# Design review: a nanobody against a chromate resistance protein

The target was a chromate resistance protein from an Acidobacteriota bacterium, or possibly one domain of it.

Target sequence: MKKQYLNRSWVTRPRPGIDRVSSAWLIRRFIDPNAKFVFSDDPKRHPDAIPFDMFQAGGFGHRGEDCTFENLRKEFAIRDPKVATLAEIIHDADLADEKFGQGEGLGLDRVLIGWAQQGISDEELLRRGMELIDGLYHSSM

Starting nanobody: QVQLVESGGALVQPGGSLRLSCAASGFTVRDYDLRWYRQAPGKEREWVAGMQAGSDLKSYEDSVKGRFTISRDDARNTVYLQMNSLKPEDTAVYYCNVKLWRSYWGQGTQVTVSS

Co-folded model of the target and the binder:
């Protein structure tokens, strides 16, 4: 683990869907176990936080063929095969480009979107969503 | 009915300029993150530029930074990609993208930069 990424605040946009929820799960489990997550449309309000899936210079996001989850996995050299399987699922749900042929993430993403539409807070969306991702991770064949 | 329709792709000489348009219907472009992607023959679709919902925050892939500009016209519900100093490696089909409950893609517009 890189020391500069430990015990940090991480900032992303409100109303997280599957790419941001799964990215937060990956951060807390494999990168920064004490990560604190902040939601903001204005990255300047959190100058010491690490942005993910935001449109600010620095941080982590969509890159090349990859969604934010995939970018984080590659940048931190996370080699867990279950995480590699998750990356395919998250990619196909987020981009809907049929690159990997993995269908289960779209349904999970729709649930997250529906909860956001019900007015569930960003913090609660993240909590519930990370439980879904953790379950999906442990279901790996 | 979400639709994205790209237009403005053309054959241009190296060093030329081109502006792509993406006309959107079924949603309001200001309310969602907007992205441009491109796909060269035999390659995977790659991210080019993005623009954050409700703001002027923009980001670009390194190879196009300083040459390409993403923008949005809220009144026309349209996204643009201004491409300057075009190079043969910019030859690709260009797609606009939005994420609502799922990702939606346009059908693409062909840009060809011939030496």

The site combined loops bearing Arg13, Asp53, Phe55 and His62 with helical segments bearing Asp94, Leu95, Asp109 and Arg110. The starting binder met it with all three CDRs and part of its framework. Residues are numbered sequentially along each chain, without an antibody scheme. All structures and outcomes described here were computed predictions, and none was tested experimentally.

## 1. G50V

G50V in CDR2 greatly reduced predicted binding. Binder Gly50 had only grazed target Phe55, and the variant could not be placed reliably on the target. A branched side chain may not have fitted in the space left by glycine.

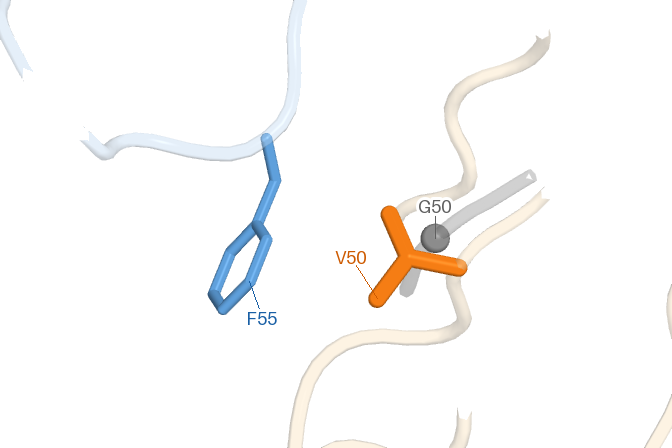
G50V beside target Phe55, with the old side chain in gray, the new one in orange and target residues in blue. These views use one predicted model apiece and draw its polar contacts as dashes; some don't hold up in repeat predictions, and the text doesn't count them.

## 2. L100S

The calculation disfavored L100S in CDR3. Binder Leu100 had made marginal contact with target Ile113, yet serine left the binding arrangement uncertain. So faint a contact explained little; a large side chain may instead have supported the loop's shape.

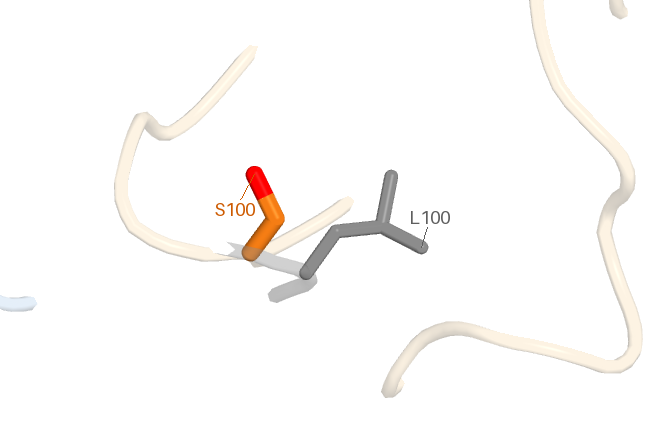
L100S, with no target residue near enough to draw.

## 3. D33L and S103D

Together, D33L in CDR1 and S103D in CDR3 were predicted to be very harmful. Binder Asp33 had formed a salt bridge with target Arg13 and rested against Phe55, while binder Ser103 had hydrogen-bonded to the backbone of target Asp94 and contacted Leu95. No dependable complex emerged. Losing the salt bridge or bringing a negative charge near Asp94 could each have been responsible.

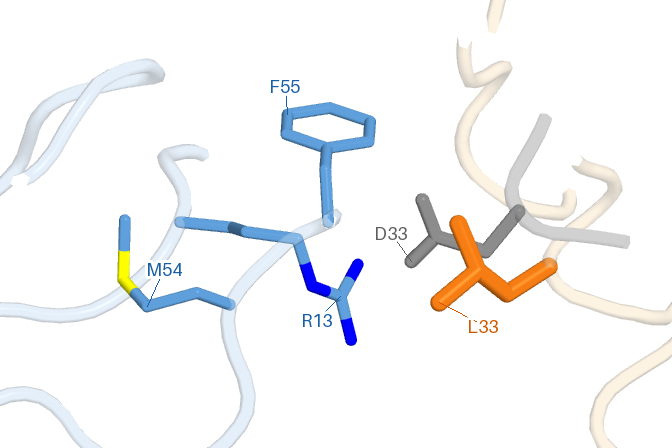
D33L with target Arg13, Met54 and Phe55.

## 4. A53W and L100N

Pairing A53W in CDR2 with L100N reduced predicted binding. Binder Ala53 had lacked a steady partner, whereas Trp53 lay against target Arg15 and hydrogen-bonded to it through the binder backbone. Binder Asn100 contacted target Ile113. The nanobody also shifted: its Arg35 exchanged a salt bridge with target Asp53 for one with Asp94, and its Asp33 left target Phe55. The added contacts apparently did not offset the costs, though neither substitution could be blamed alone.

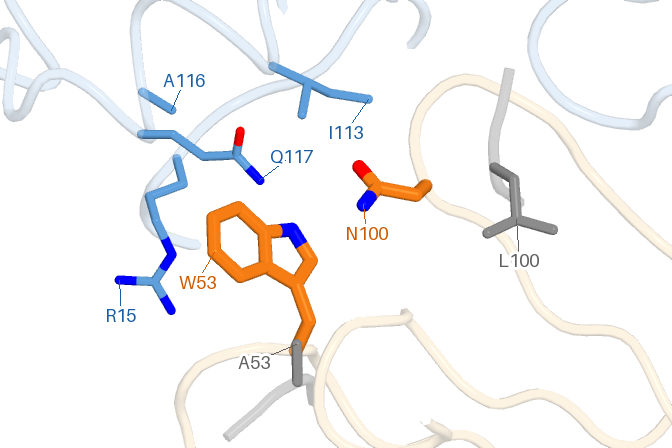
A53W and L100N with target Arg15 and Ile113, the old binder overlaid on the new pose.

## 5. S103I

S103I was strongly disfavored by the calculation. Binder Ser103 had hydrogen-bonded to the backbone of target Asp94 beside Leu95, and isoleucine yielded no trustworthy placement. Its side chain cannot donate a hydrogen bond, which may have mattered here.

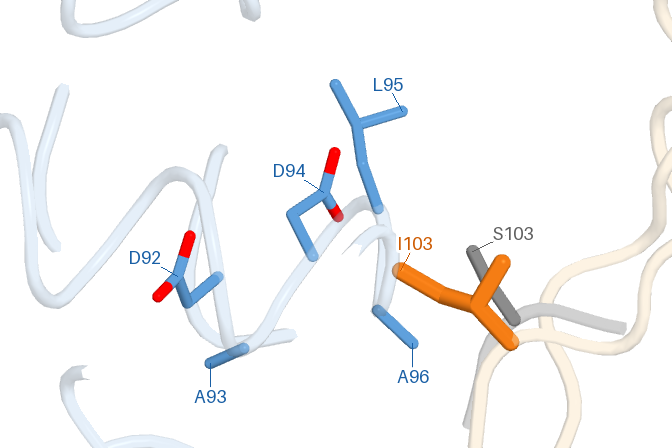
S103I near target Asp94 and Leu95, the variant overlaid on the earlier design's pose.

## 6. S103Y

Predicted binding fell sharply with S103Y. The modelled complex was too uncertain to show what replaced serine's contacts with target Asp94 and Leu95. Tyrosine retained a hydroxyl, but its rigid ring probably held that group too far out to make the same bond.

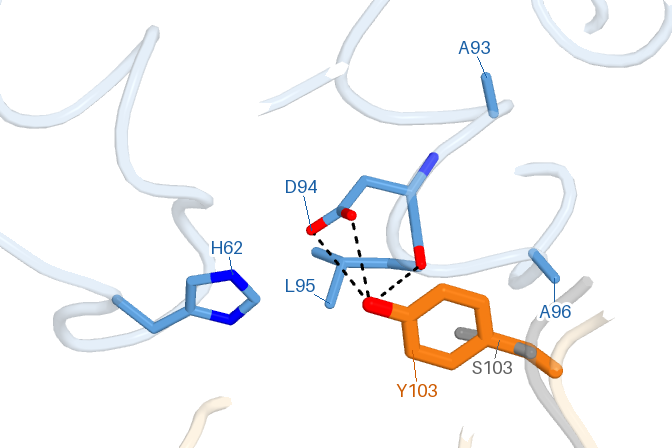
S103Y with target His62 and Ala93 through Ala96.

## 7. L34V and S59G

L34V in CDR1 with S59G in CDR2 improved predicted binding, and this variant became the working design. Binder position 34 had no steady target contact before or after, and position 59 still only brushed target Phe55. Binder Arg35, however, now leaned on Phe55. The smaller residues may have let their neighbors settle differently, but their separate contributions were unknown.

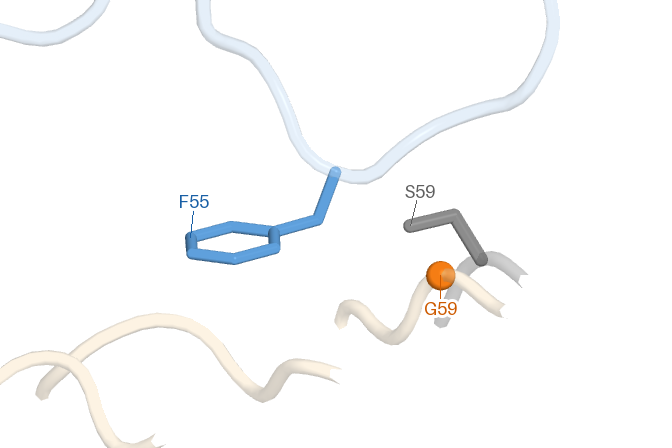
S59G beside target Phe55.

## 8. R35S and W101K

R35S in CDR1 combined with W101K in CDR3 was predicted to be harmful. Binder Arg35 had formed a salt bridge with target Asp53 and lain against Phe55 and His62; serine merely skimmed Phe55. Binder Trp101 had covered target Arg110 and Ile113, which lysine scarcely reached. Either loss could have explained the result, and new contact between binder Trp47 and target Phe55 did not compensate.

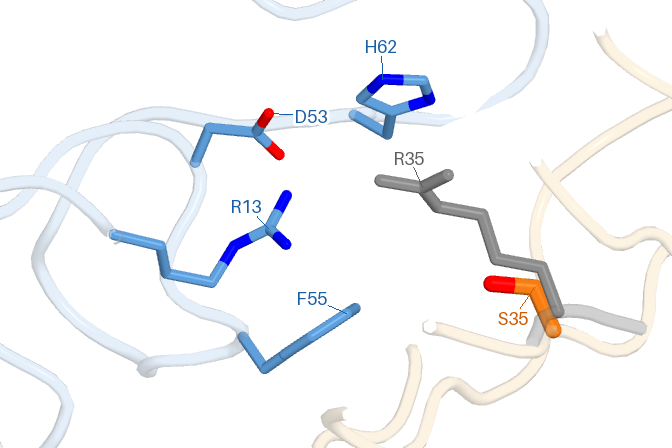
R35S with target Arg13, Asp53, Phe55 and His62.

## 9. G50V

In the working design carrying Val34 and Gly59, G50V again cut predicted binding severely. Glycine's light contact with target Phe55 gave way to an unresolved binding arrangement. The repeat suggested a need for space or backbone freedom at binder position 50.

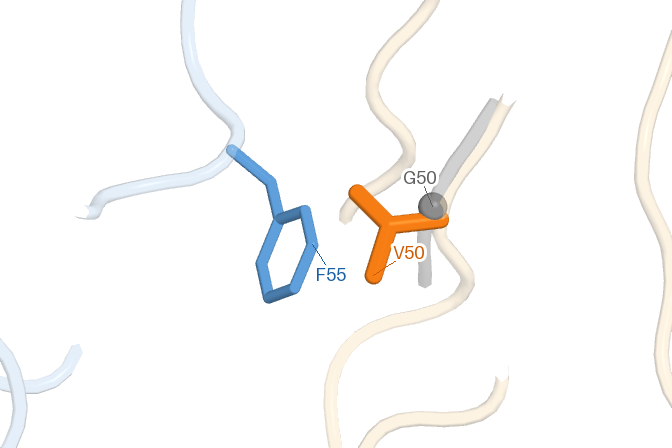
G50V near target Phe55, the variant overlaid on the earlier design's pose.

## 10. L100Y

L100Y was favored by the calculation and joined the working design. Leucine had grazed target Ile113, but tyrosine had no consistent target partner. Elsewhere, binder Leu57 gained contact with target Met54 and Phe55. The binder lost Asp33's contact with target Phe55, Gln52's hydrogen bond to the target Asp41 backbone, and Lys99's salt bridge with target Asp94. Alongside the serine and asparagine variants, this suggested that bulk at position 100 helped indirectly, perhaps by supporting CDR3.

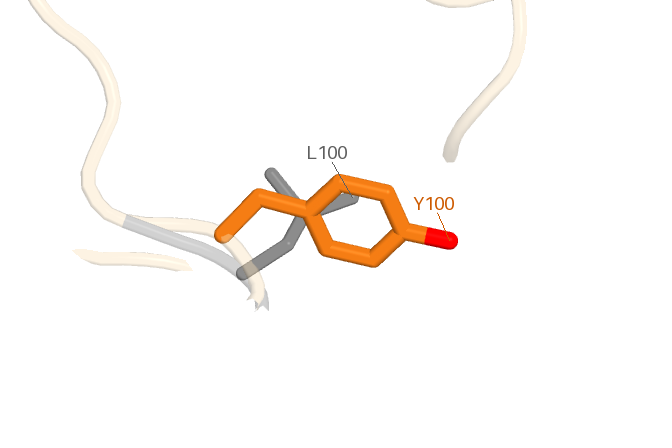
L100Y, with no target residue within drawing range.

## 11. V29D

V29D in CDR1 was predicted to be helpful and was carried forward. Neither valine nor aspartate made steady contact with the target. Binder framework residue Arg45 gained a backbone-to-backbone hydrogen bond with target Glu65, but the contacts did not reveal how the substitution brought this about.

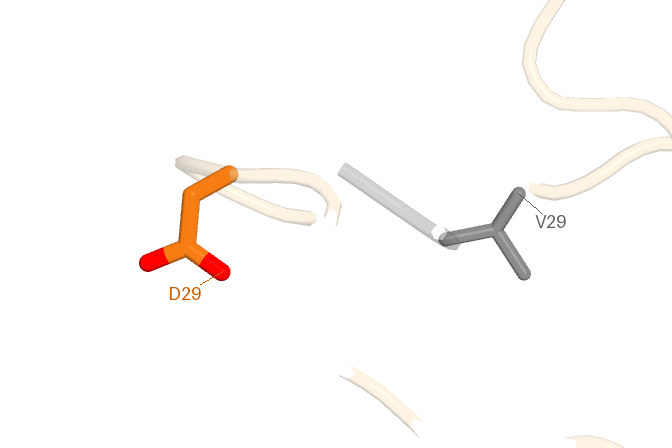
V29D, the old binder overlaid on the new pose, with no target residue near enough to draw.

## 12. G54N

G54N in CDR2 left predicted binding essentially unchanged and was not kept. The position lacked a stable target contact with either residue. Binder Arg35 regained contact with target Phe55, and binder Lys99 traded packing against target Asp94 for a salt bridge, without evident benefit.

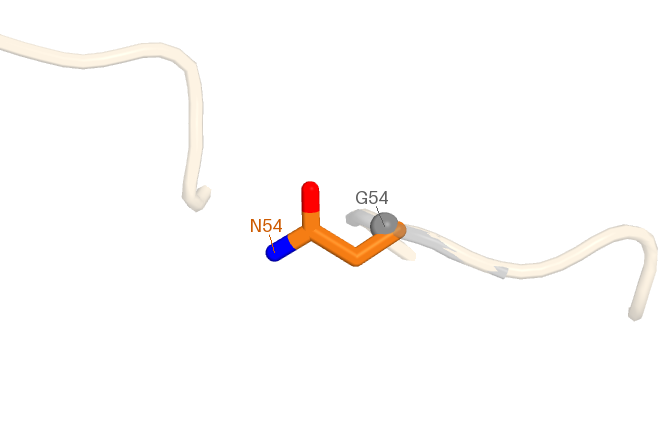
G54N, with no target residue close enough to show.

## 13. Q52G and L57D

The calculation disfavored the CDR2 pair Q52G and L57D. Binder Gln52 had rested on target Arg13, whereas glycine only brushed Phe55. Binder Asp57 kept leucine's contacts with target Met54 and Phe55 and added hydrogen bonds to the Phe55 and Gln56 backbone, but lost Arg13 and Pro43. Reduced packing or the cost of partly burying a carboxylate may have outweighed those bonds.

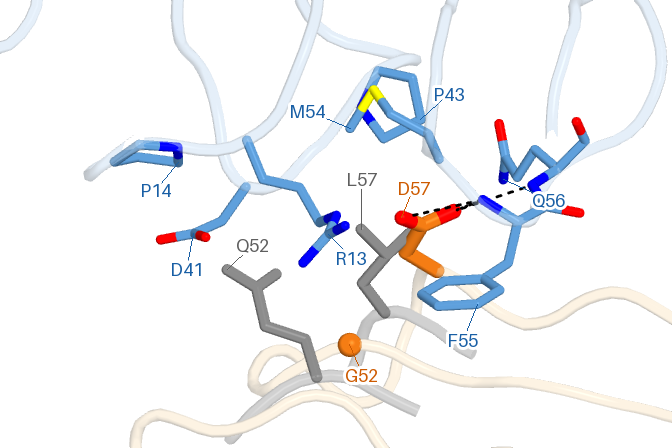
L57D and Q52G with target residues including Arg13, Pro43, Met54, Phe55 and Gln56.

## 14. G59R

G59R greatly reduced predicted binding. Where glycine had hardly met target Phe55, arginine pressed against Phe55 and Gly61 and hydrogen-bonded to the His62 backbone. Among other rearrangements, binder Leu57 lost target Arg13 and Met54. The long side chain may have crowded this patch, making its own contacts at its neighbor's expense.

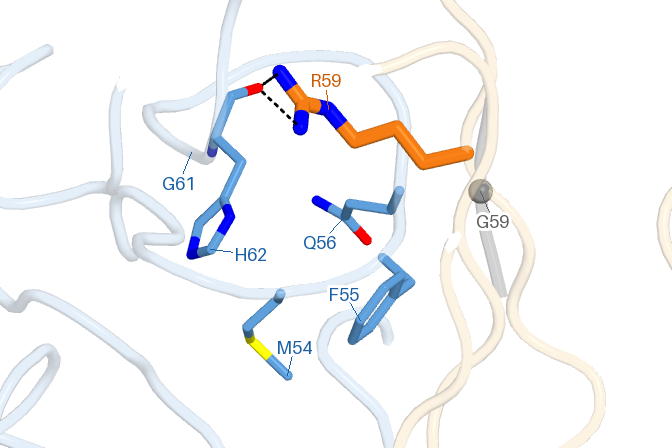
G59R with target Met54, Phe55, Gln56, Gly61 and His62.

## 15. L57M and S103R

L57M with S103R was predicted to be harmless but no better, so the working design stood. Binder Met57 preserved contacts with target Arg13, Met54 and Phe55, exchanging Pro43 for Asp41. Binder Arg103 kept the hydrogen bond to the target Asp94 backbone and the contact with Leu95, and added a salt bridge to Asp94. A flexible donor thus seemed acceptable at position 103 despite its size, although the two substitutions could have offset each other.

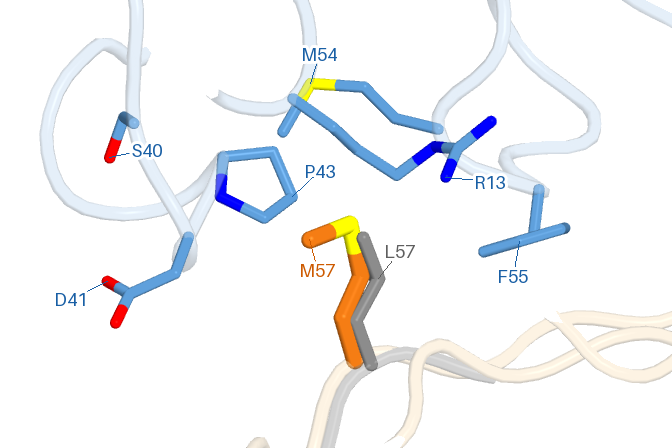
L57M with target Arg13, Ser40, Asp41, Pro43, Met54 and Phe55.

## The resulting design

The best design was variant 11, carrying V29D, L34V, S59G and L100Y. Its predicted binding was greatly improved over the start, and its interface was modelled with confidence.

Final sequence: QVQLVESGGALVQPGGSLRLSCAASGFTDRDYDVRWYRQAPGKEREWVAGMQAGSDLKGYEDSVKGRFTISRDDARNTVYLQMNSLKPEDTAVYYCNVKYWRSYWGQGTQVTVSS

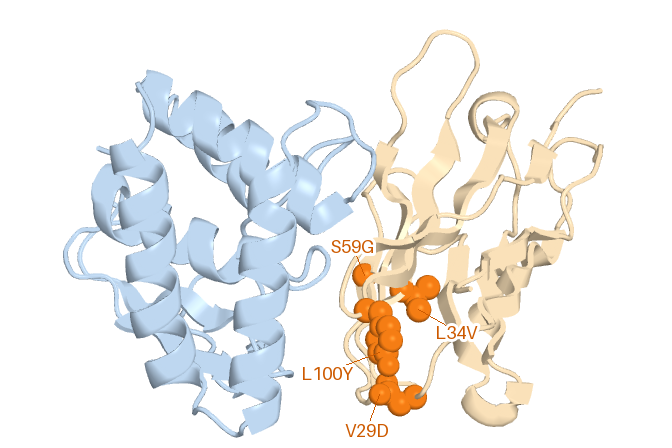
The final complex, with the target in pale blue, the binder in pale orange and side chains that differ from the start as orange spheres.

## What the predictions favored

The favored interface matched charges: binder Asp33 with target Arg13, binder Arg35 with target Asp53, and binder Lys99 with target Asp109. Binder Leu57 supplied a nonpolar surface for target Pro43, Met54 and Phe55, binder Gln52 lay against target Arg13, and binder Trp101 covered target Arg110 and Ile113. These binder positions were changed only in pairs or not at all, so their individual importance remained uncertain. The framework contacts also went untested, with binder Tyr37 and Glu44 through Trp47 meeting the target's His62 to Glu65 loop, and binder Trp105 meeting target Leu95.

Within the binder, the predictions favored glycine at 50, a very small residue at 59, a large one such as tyrosine at 100, aspartate at 29, and a donor at 103 able to reach the target Asp94 backbone. They disfavored valine at 50, arginine at 59, serine at 100, and isoleucine or tyrosine at 103. All retained substitutions lay at positions with little or no target contact, so the calculations favored preserving the main contacts while adjusting the residues around them.